# Mutating a nanobody against a DUF86 domain-containing protein

A tryptophan, set beside a tyrosine on a helix, is the most distinctive residue of this site on a DUF86 domain-containing protein from Oceanospirillales. The surrounding helices present acidic, histidine and aliphatic side chains.

Target sequence: MTSTTILEATEKLDQFIHVLDDLYWESSQMEHKDILHNLARNLTDELIELHKVSIQDGHFKYEPISEQLRTISPQLAWLGDNLSMVARRTRTFSDAQPMVREIQMLIN

Starting nanobody (VHH): EVQLVESGGGLVQAGGSLRLSCVASGITIENHRLAWYRQPPGNERDWVATIILVRTRYADSVKGRFTVSRDNAKNTLYLQMNSLEPEDTATYYCWDQQNFIWGQGTLVTVSS

Predicted complex (target, then binder):
Amino acid sequence: MTSTTILEATEKLDQFIHVLDDLYWESSQMEHKDILHNLARNLTDELIELHKVSIQDGHFKYEPISEQLRTISPQLAWLGDNLSMVARRTRTFSDAQPMVREIQMLIN
Amino acid sequence: EVQLVESGGGLVQAGGSLRLSCVASGITIENHRLAWYRQPPGNERDWVATIILVRTRYADSVKGRFTVSRDNAKNTLYLQMNSLEPEDTATYYCWDQQNFIWGQGTLVTVSS
Repeated sequence: MTSTTILEATEKLDQFIHVLDDLYWESSQMEHKDILHNLARNLTDELIELHKVSIQDGHFKYEPISEQLRTISPQLAWLGDNLSMVARRTRTFSDAQPMVREIQMLIN
Repeated sequence: EVQLVESGGGLVQAGGSLRLSCVASGITIENHRLAWYRQPPGNERDWVATIILVRTRYADSVKGRFTVSRDNAKNTLYLQMNSLEPEDTATYYCWDQQNFIWGQGTLVTVSS
């Protein structure tokens, strides 16, 4: 609809990173863990930058801050396509599925 | 060698309090995304709390009773647990997401 605010982006990133942690613990394959780690690390770096923004500015439009954030788009796409193989718990799968798309749109 | 070492667990009566510590060595944990997880006996691990910078998040089951904090000078993560219930009985683990490391855990037993 309209553009996402800094406050909204902060909440979406925080929620998705939490789900990535759950996926990491549930995953049994090192290749999956490596992808989940890279996604979580880059998104956490972005979240840290957003936390430096003044709370008074939280209503402004979000734009990605970290230059490296664009490099994770292929891994996000892979996660979206392979989520059923990564998520062991039905709740984690259900939580993660819409969030992958939301984050893809957020960081483009 | 990079390590996280949990301590402070023990036997406590319901309604009591404990403070868990997680001491990091070989790394600096300032500004890291850190978390506490717990594994109740015979159950899967559950998320308890997360801290990043000054922002904290808690599982619904512990909100208002548990407080996560960090002392950067001591390179230590804490979990203050108040109003403990038998359902809080678990092995508690700290986790540093930035470095992909966790400790060996500390057991908390809450008796009726």

All structures and binding effects were computed and await experimental testing. Numbering is sequential along each chain, with no antibody scheme applied. Mutations always refer to the binder, and each round was compared with the working design, the best up to that point.

## Round 1. L53N

L53, in CDR2, packed against target H51. Judged against the working design, here the starting nanobody, L53N conferred essentially no change in predicted binding. The asparagine only grazed the histidine, suggesting that this packing contributed little or was offset by new contacts from binder Q98. The leucine was kept.

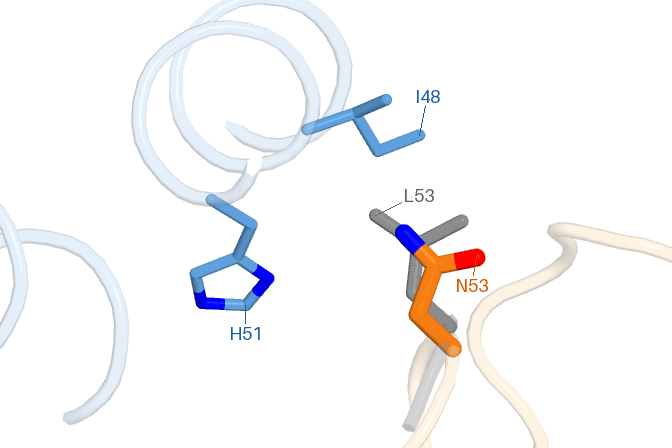
L53N near target I48 and H51, with the old side chain gray, the new one orange and target residues blue. Here and below, any dashes link polar atoms that lie close in one sampled model; the text goes by what most predictions agree on, which may be fewer bonds.

## Round 2. I52L

I52, in CDR2, lay against target L47 and I48. The I52L variant was predicted to be a better binder and became the working design. Its partners were unchanged, so the contacts did not explain the gain. Leucine branches farther from the backbone and may have fitted this hydrophobic patch more comfortably.

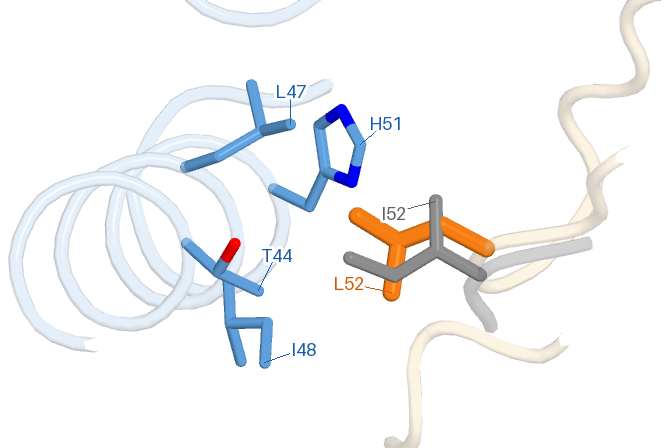
I52L beside target T44, L47, I48 and H51.

## Round 3. V54D+R55L

In CDR2, V54 had no persistent target contact, while R55 hydrogen-bonded to target H51. With V54D+R55L in place, the binder appeared to outbind the working design in the model, and both mutations were carried forward. D54 rested against target H51, L55 met target T10 and L47, and binder L52 also reached target T44. Broader nonpolar packing may have helped, although this round could not apportion credit.

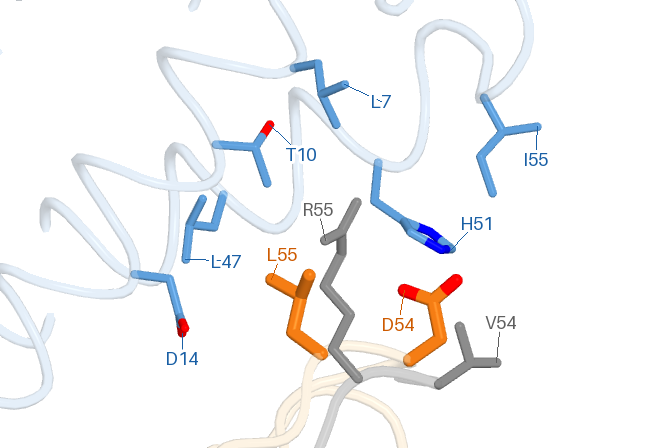
V54D+R55L near target T10, D14, L47 and H51.

## Round 4. R33K

R33, in CDR1, formed salt bridges with target D14 and D21 and packed against target I17. With R33K, binding was expected to decrease sharply, and the mutation was discarded. Lysine retained target I17 and D21 but lost D14, while binder L55 left target T10. Charge alone seemed insufficient, perhaps because lysine lacks arginine's reach and broad, flat guanidinium group.

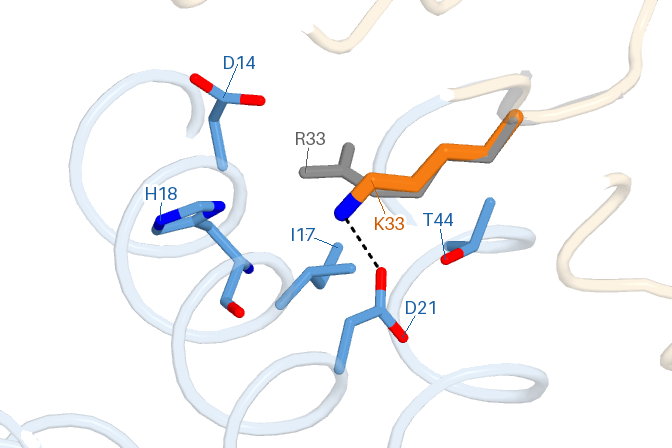
R33K among target D14, I17, D21 and T44.

## Round 5. R33W+F100H

R33 engaged target D14, I17 and D21, and F100, in CDR3, packed against target Y24. For R33W+F100H, expected binding was far weaker, and neither mutation was kept. No reliable binding pose emerged. Placing a bulky, neutral ring beside the aspartates was a plausible cause, but its effect could not be separated from that of F100H.

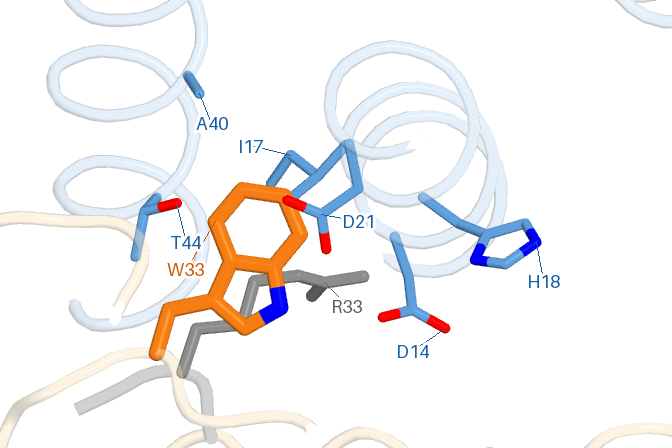
R33W shown with target D14, I17, D21 and T44.

## Round 6. F100R

The ring of F100 lay against target Y24. Judged against the working design, F100R conferred greatly improved predicted binding and was adopted. Arginine packed against target Y24 and H37, hydrogen-bonded to the tyrosine and formed a salt bridge with target D34. It probably suited this spot because it could lie along aromatic rings while reaching an acid that phenylalanine could not pair with.

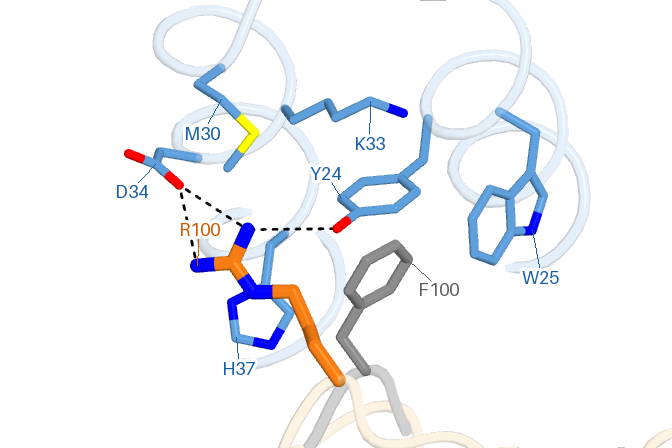
F100R beside target Y24, D34 and H37.

## Round 7. R100K

R100 now engaged target Y24, D34 and H37. The R100K variant was predicted to be a worse binder, so arginine stayed. Lysine still packed against both rings but lost the hydrogen bond and the salt bridge. Its shorter side chain apparently could not maintain packing and polar contacts together.

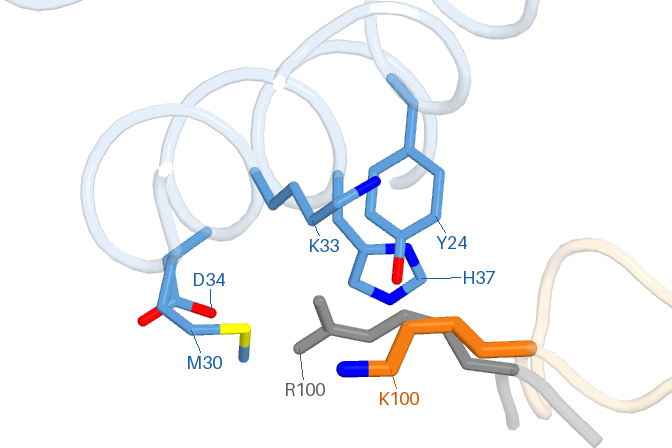
R100K near target Y24, D34 and H37.

## Round 8. L55R

L55 packed against target T10, D14 and L47. With L55R restoring the original residue, the binder appeared to underperform the working design in the model, and leucine was retained. Arginine formed salt bridges with target E11 and D14 but gave up T10 and L47. Nonpolar packing seemed more valuable here than ion pairs, suggesting that R55L had contributed in round 3.

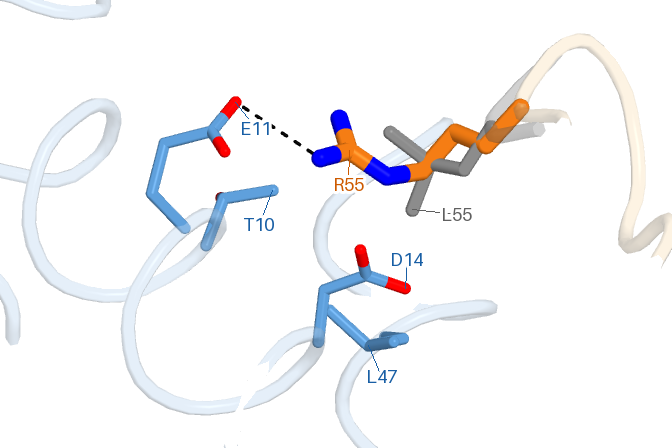
L55R among target T10, E11, D14 and L47.

## Round 9. R33K+L55F

In the working design, R33 touched target I17, D21 and T44, while L55 touched target T10, D14 and L47. With R33K+L55F, binding was expected to decrease, and the pair was dropped. Phenylalanine kept leucine's partners, whereas lysine lost target T44 and gained a hydrogen bond to the backbone of target I17. Round 4 made lysine the likelier cause, but L55F was never tested alone.

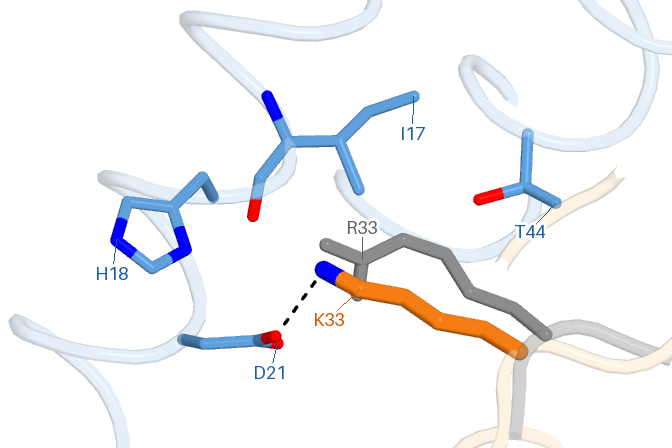
R33K beside target I17, D21 and T44.

## Round 10. Q97F

Q97, in CDR3, hydrogen-bonded to target T44 and, through a backbone interaction, to target H37. For Q97F, expected binding was on par with the working design's, and glutamine stayed. Phenylalanine preserved the backbone interaction and packed against target D21, while binder R33 took up a hydrogen bond to target T44. These exchanges may have balanced out.

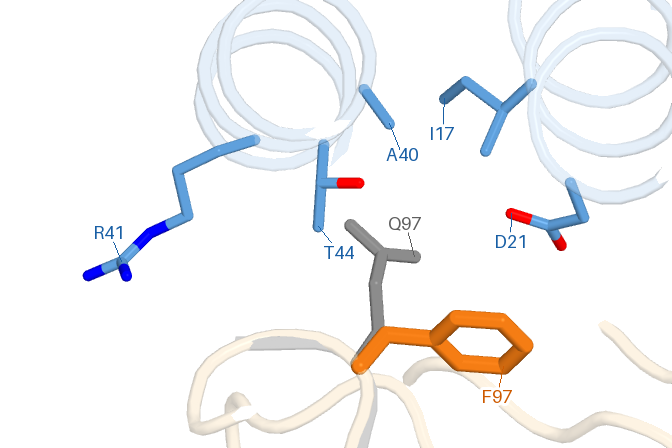
Q97F near target D21, R41 and T44.

## Round 11. N31I

N31, in CDR1, rested against target I48. Judged against the working design, N31I conferred no appreciable change in predicted binding and was not adopted. The new isoleucine made only glancing contact with target I48, so its added hydrophobicity probably found little surface to bury.

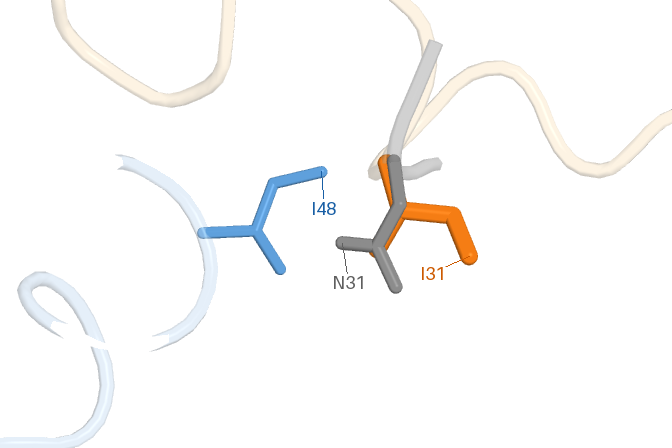
N31I beside target I48.

## Round 12. L52G

L52 packed against target T44, L47 and I48. The L52G variant was predicted to be a far worse binder and was discarded. It could not be placed on the target with confidence. Removing the side chain presumably uncovered the hydrophobic patch and may also have loosened CDR2.

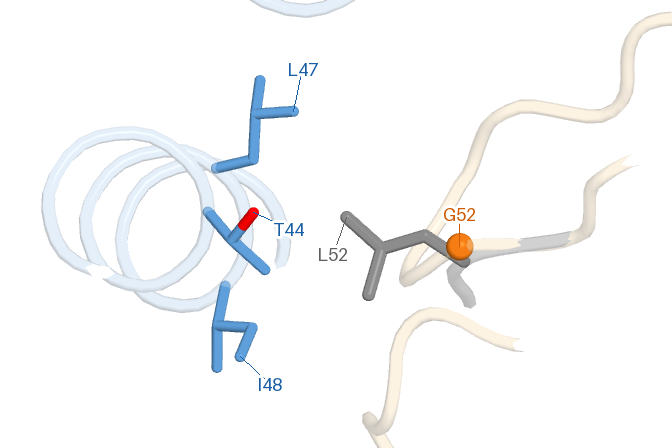
L52G laid onto the earlier design's pose, with target T44, L47 and I48.

## Round 13. L52I

L52 again started in contact with target T44, L47 and I48. With L52I in place, the binder appeared to underperform the working design in the model, so leucine remained. Isoleucine kept the same partners, but binder R33 lost target T44 and binder L55 lost target T10. In agreement with round 2, branching next to the backbone seemed to fit less well, possibly by displacing neighbors.

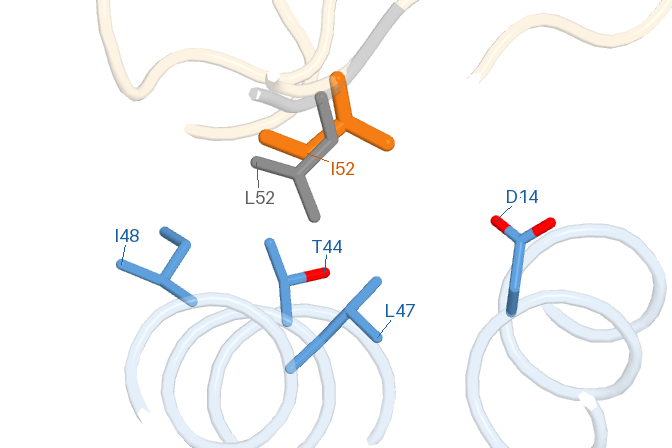
L52I among target D14, T44, L47 and I48.

## Round 14. L52V

Valine was next substituted for L52, which spanned target T44, L47 and I48. With L52V, binding was expected to decrease, and the mutation was set aside. Valine reached only target I48, and binder L55 shifted from target T10 and D14 toward H51. The smaller side chain was probably too short to cover the patch.

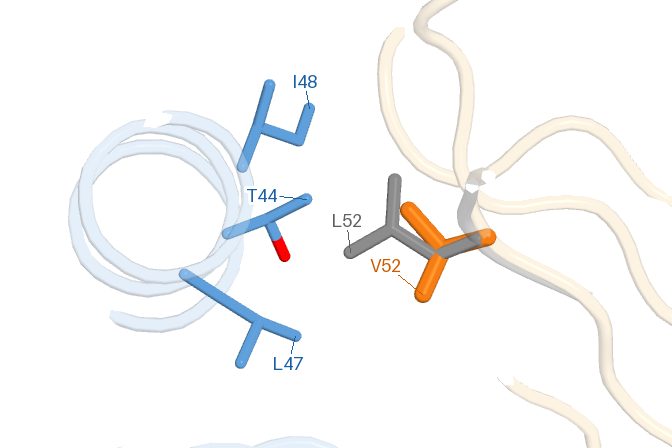
L52V near target T44, L47 and I48.

## Round 15. D54T+R100N

D54 only brushed target H51, whereas R100 engaged target Y24, D34 and H37. For D54T+R100N, expected binding was weaker, and neither mutation was kept. Threonine packed against target H51, while asparagine retained just the hydrogen bond to target Y24. Losing the salt bridge and ring packing was the likelier explanation, though neither mutation was isolated.

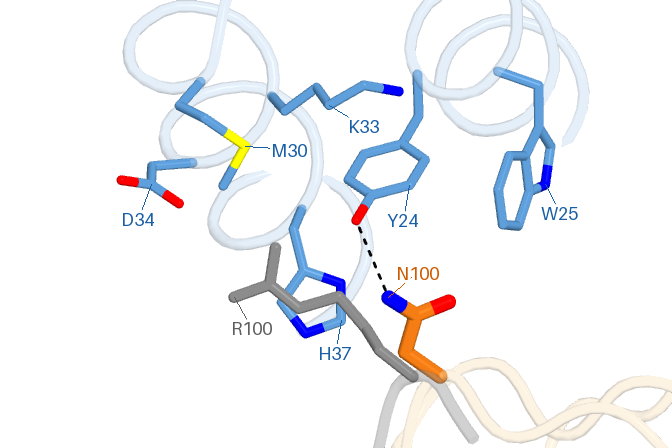
R100N beside target Y24, D34 and H37.

## Round 16. N31H+R33N

N31 touched target I48, and R33 engaged target I17, D21 and T44. Judged against the working design, N31H+R33N conferred greatly diminished predicted binding and was discarded. The nanobody adopted a different pose, with H31 forming a backbone hydrogen bond with target H18 and N33 hydrogen-bonding to target D14. Loss of the arginine may have released the original pose, although N31H could have contributed.

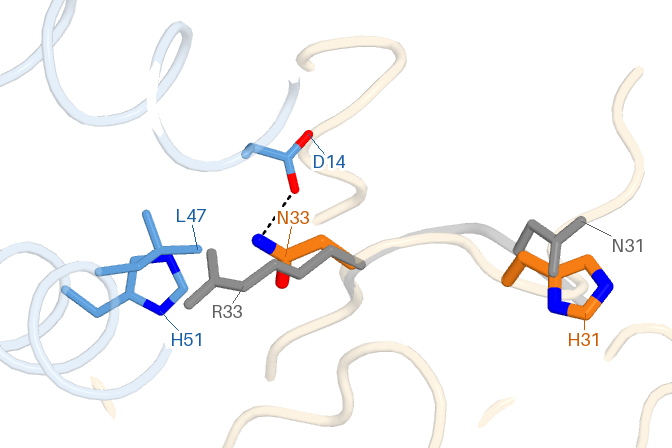
N31H+R33N with target D14, L47 and H51, the old binder laid onto the new pose.

## The final design and what the target favors

The best design, reached in round 6, carried I52L+V54D+R55L+F100R. It had a confidently modelled interface and was predicted to bind far better than the starting nanobody.

Final sequence: EVQLVESGGGLVQAGGSLRLSCVASGITIENHRLAWYRQPPGNERDWVATILLDLTRYADSVKGRFTVSRDNAKNTLYLQMNSLEPEDTATYYCWDQQNRIWGQGTLVTVSS

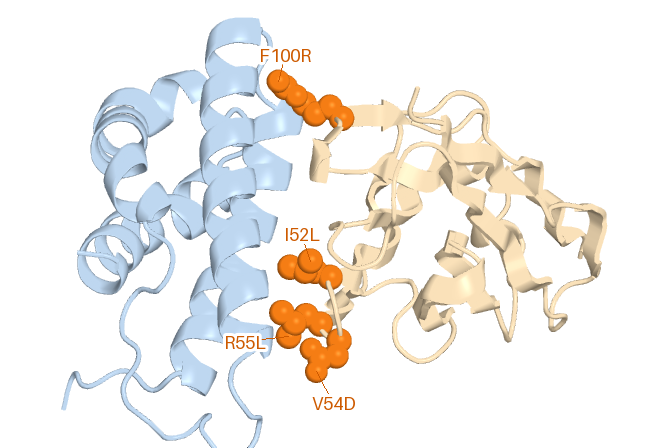
The final complex, with the target pale blue, the binder pale orange and side chains that differ from the start as orange spheres.

The predictions favored arginine at binder position 33, pairing with target D21 beside I17 and T44, and at binder position 100, spanning target Y24, D34 and H37. They favored leucine at binder position 52, covering target T44, L47 and I48, and nonpolar packing from binder position 55 against target T10 and L47.

Binder Y37, W95 and W102 surrounded target W25, binder W47 met target H18, and binder R57 paired with target E11 and D14, but none was mutated to test its importance. Binder positions 31, 53 and 97 each tolerated the single substitution tried alone, and the role of position 54 remained unresolved.

The predictions argued against replacing the arginine at binder position 33 or 100, even with lysine, against smaller or β-branched residues at position 52, and against trading the packing at position 55 for salt bridges.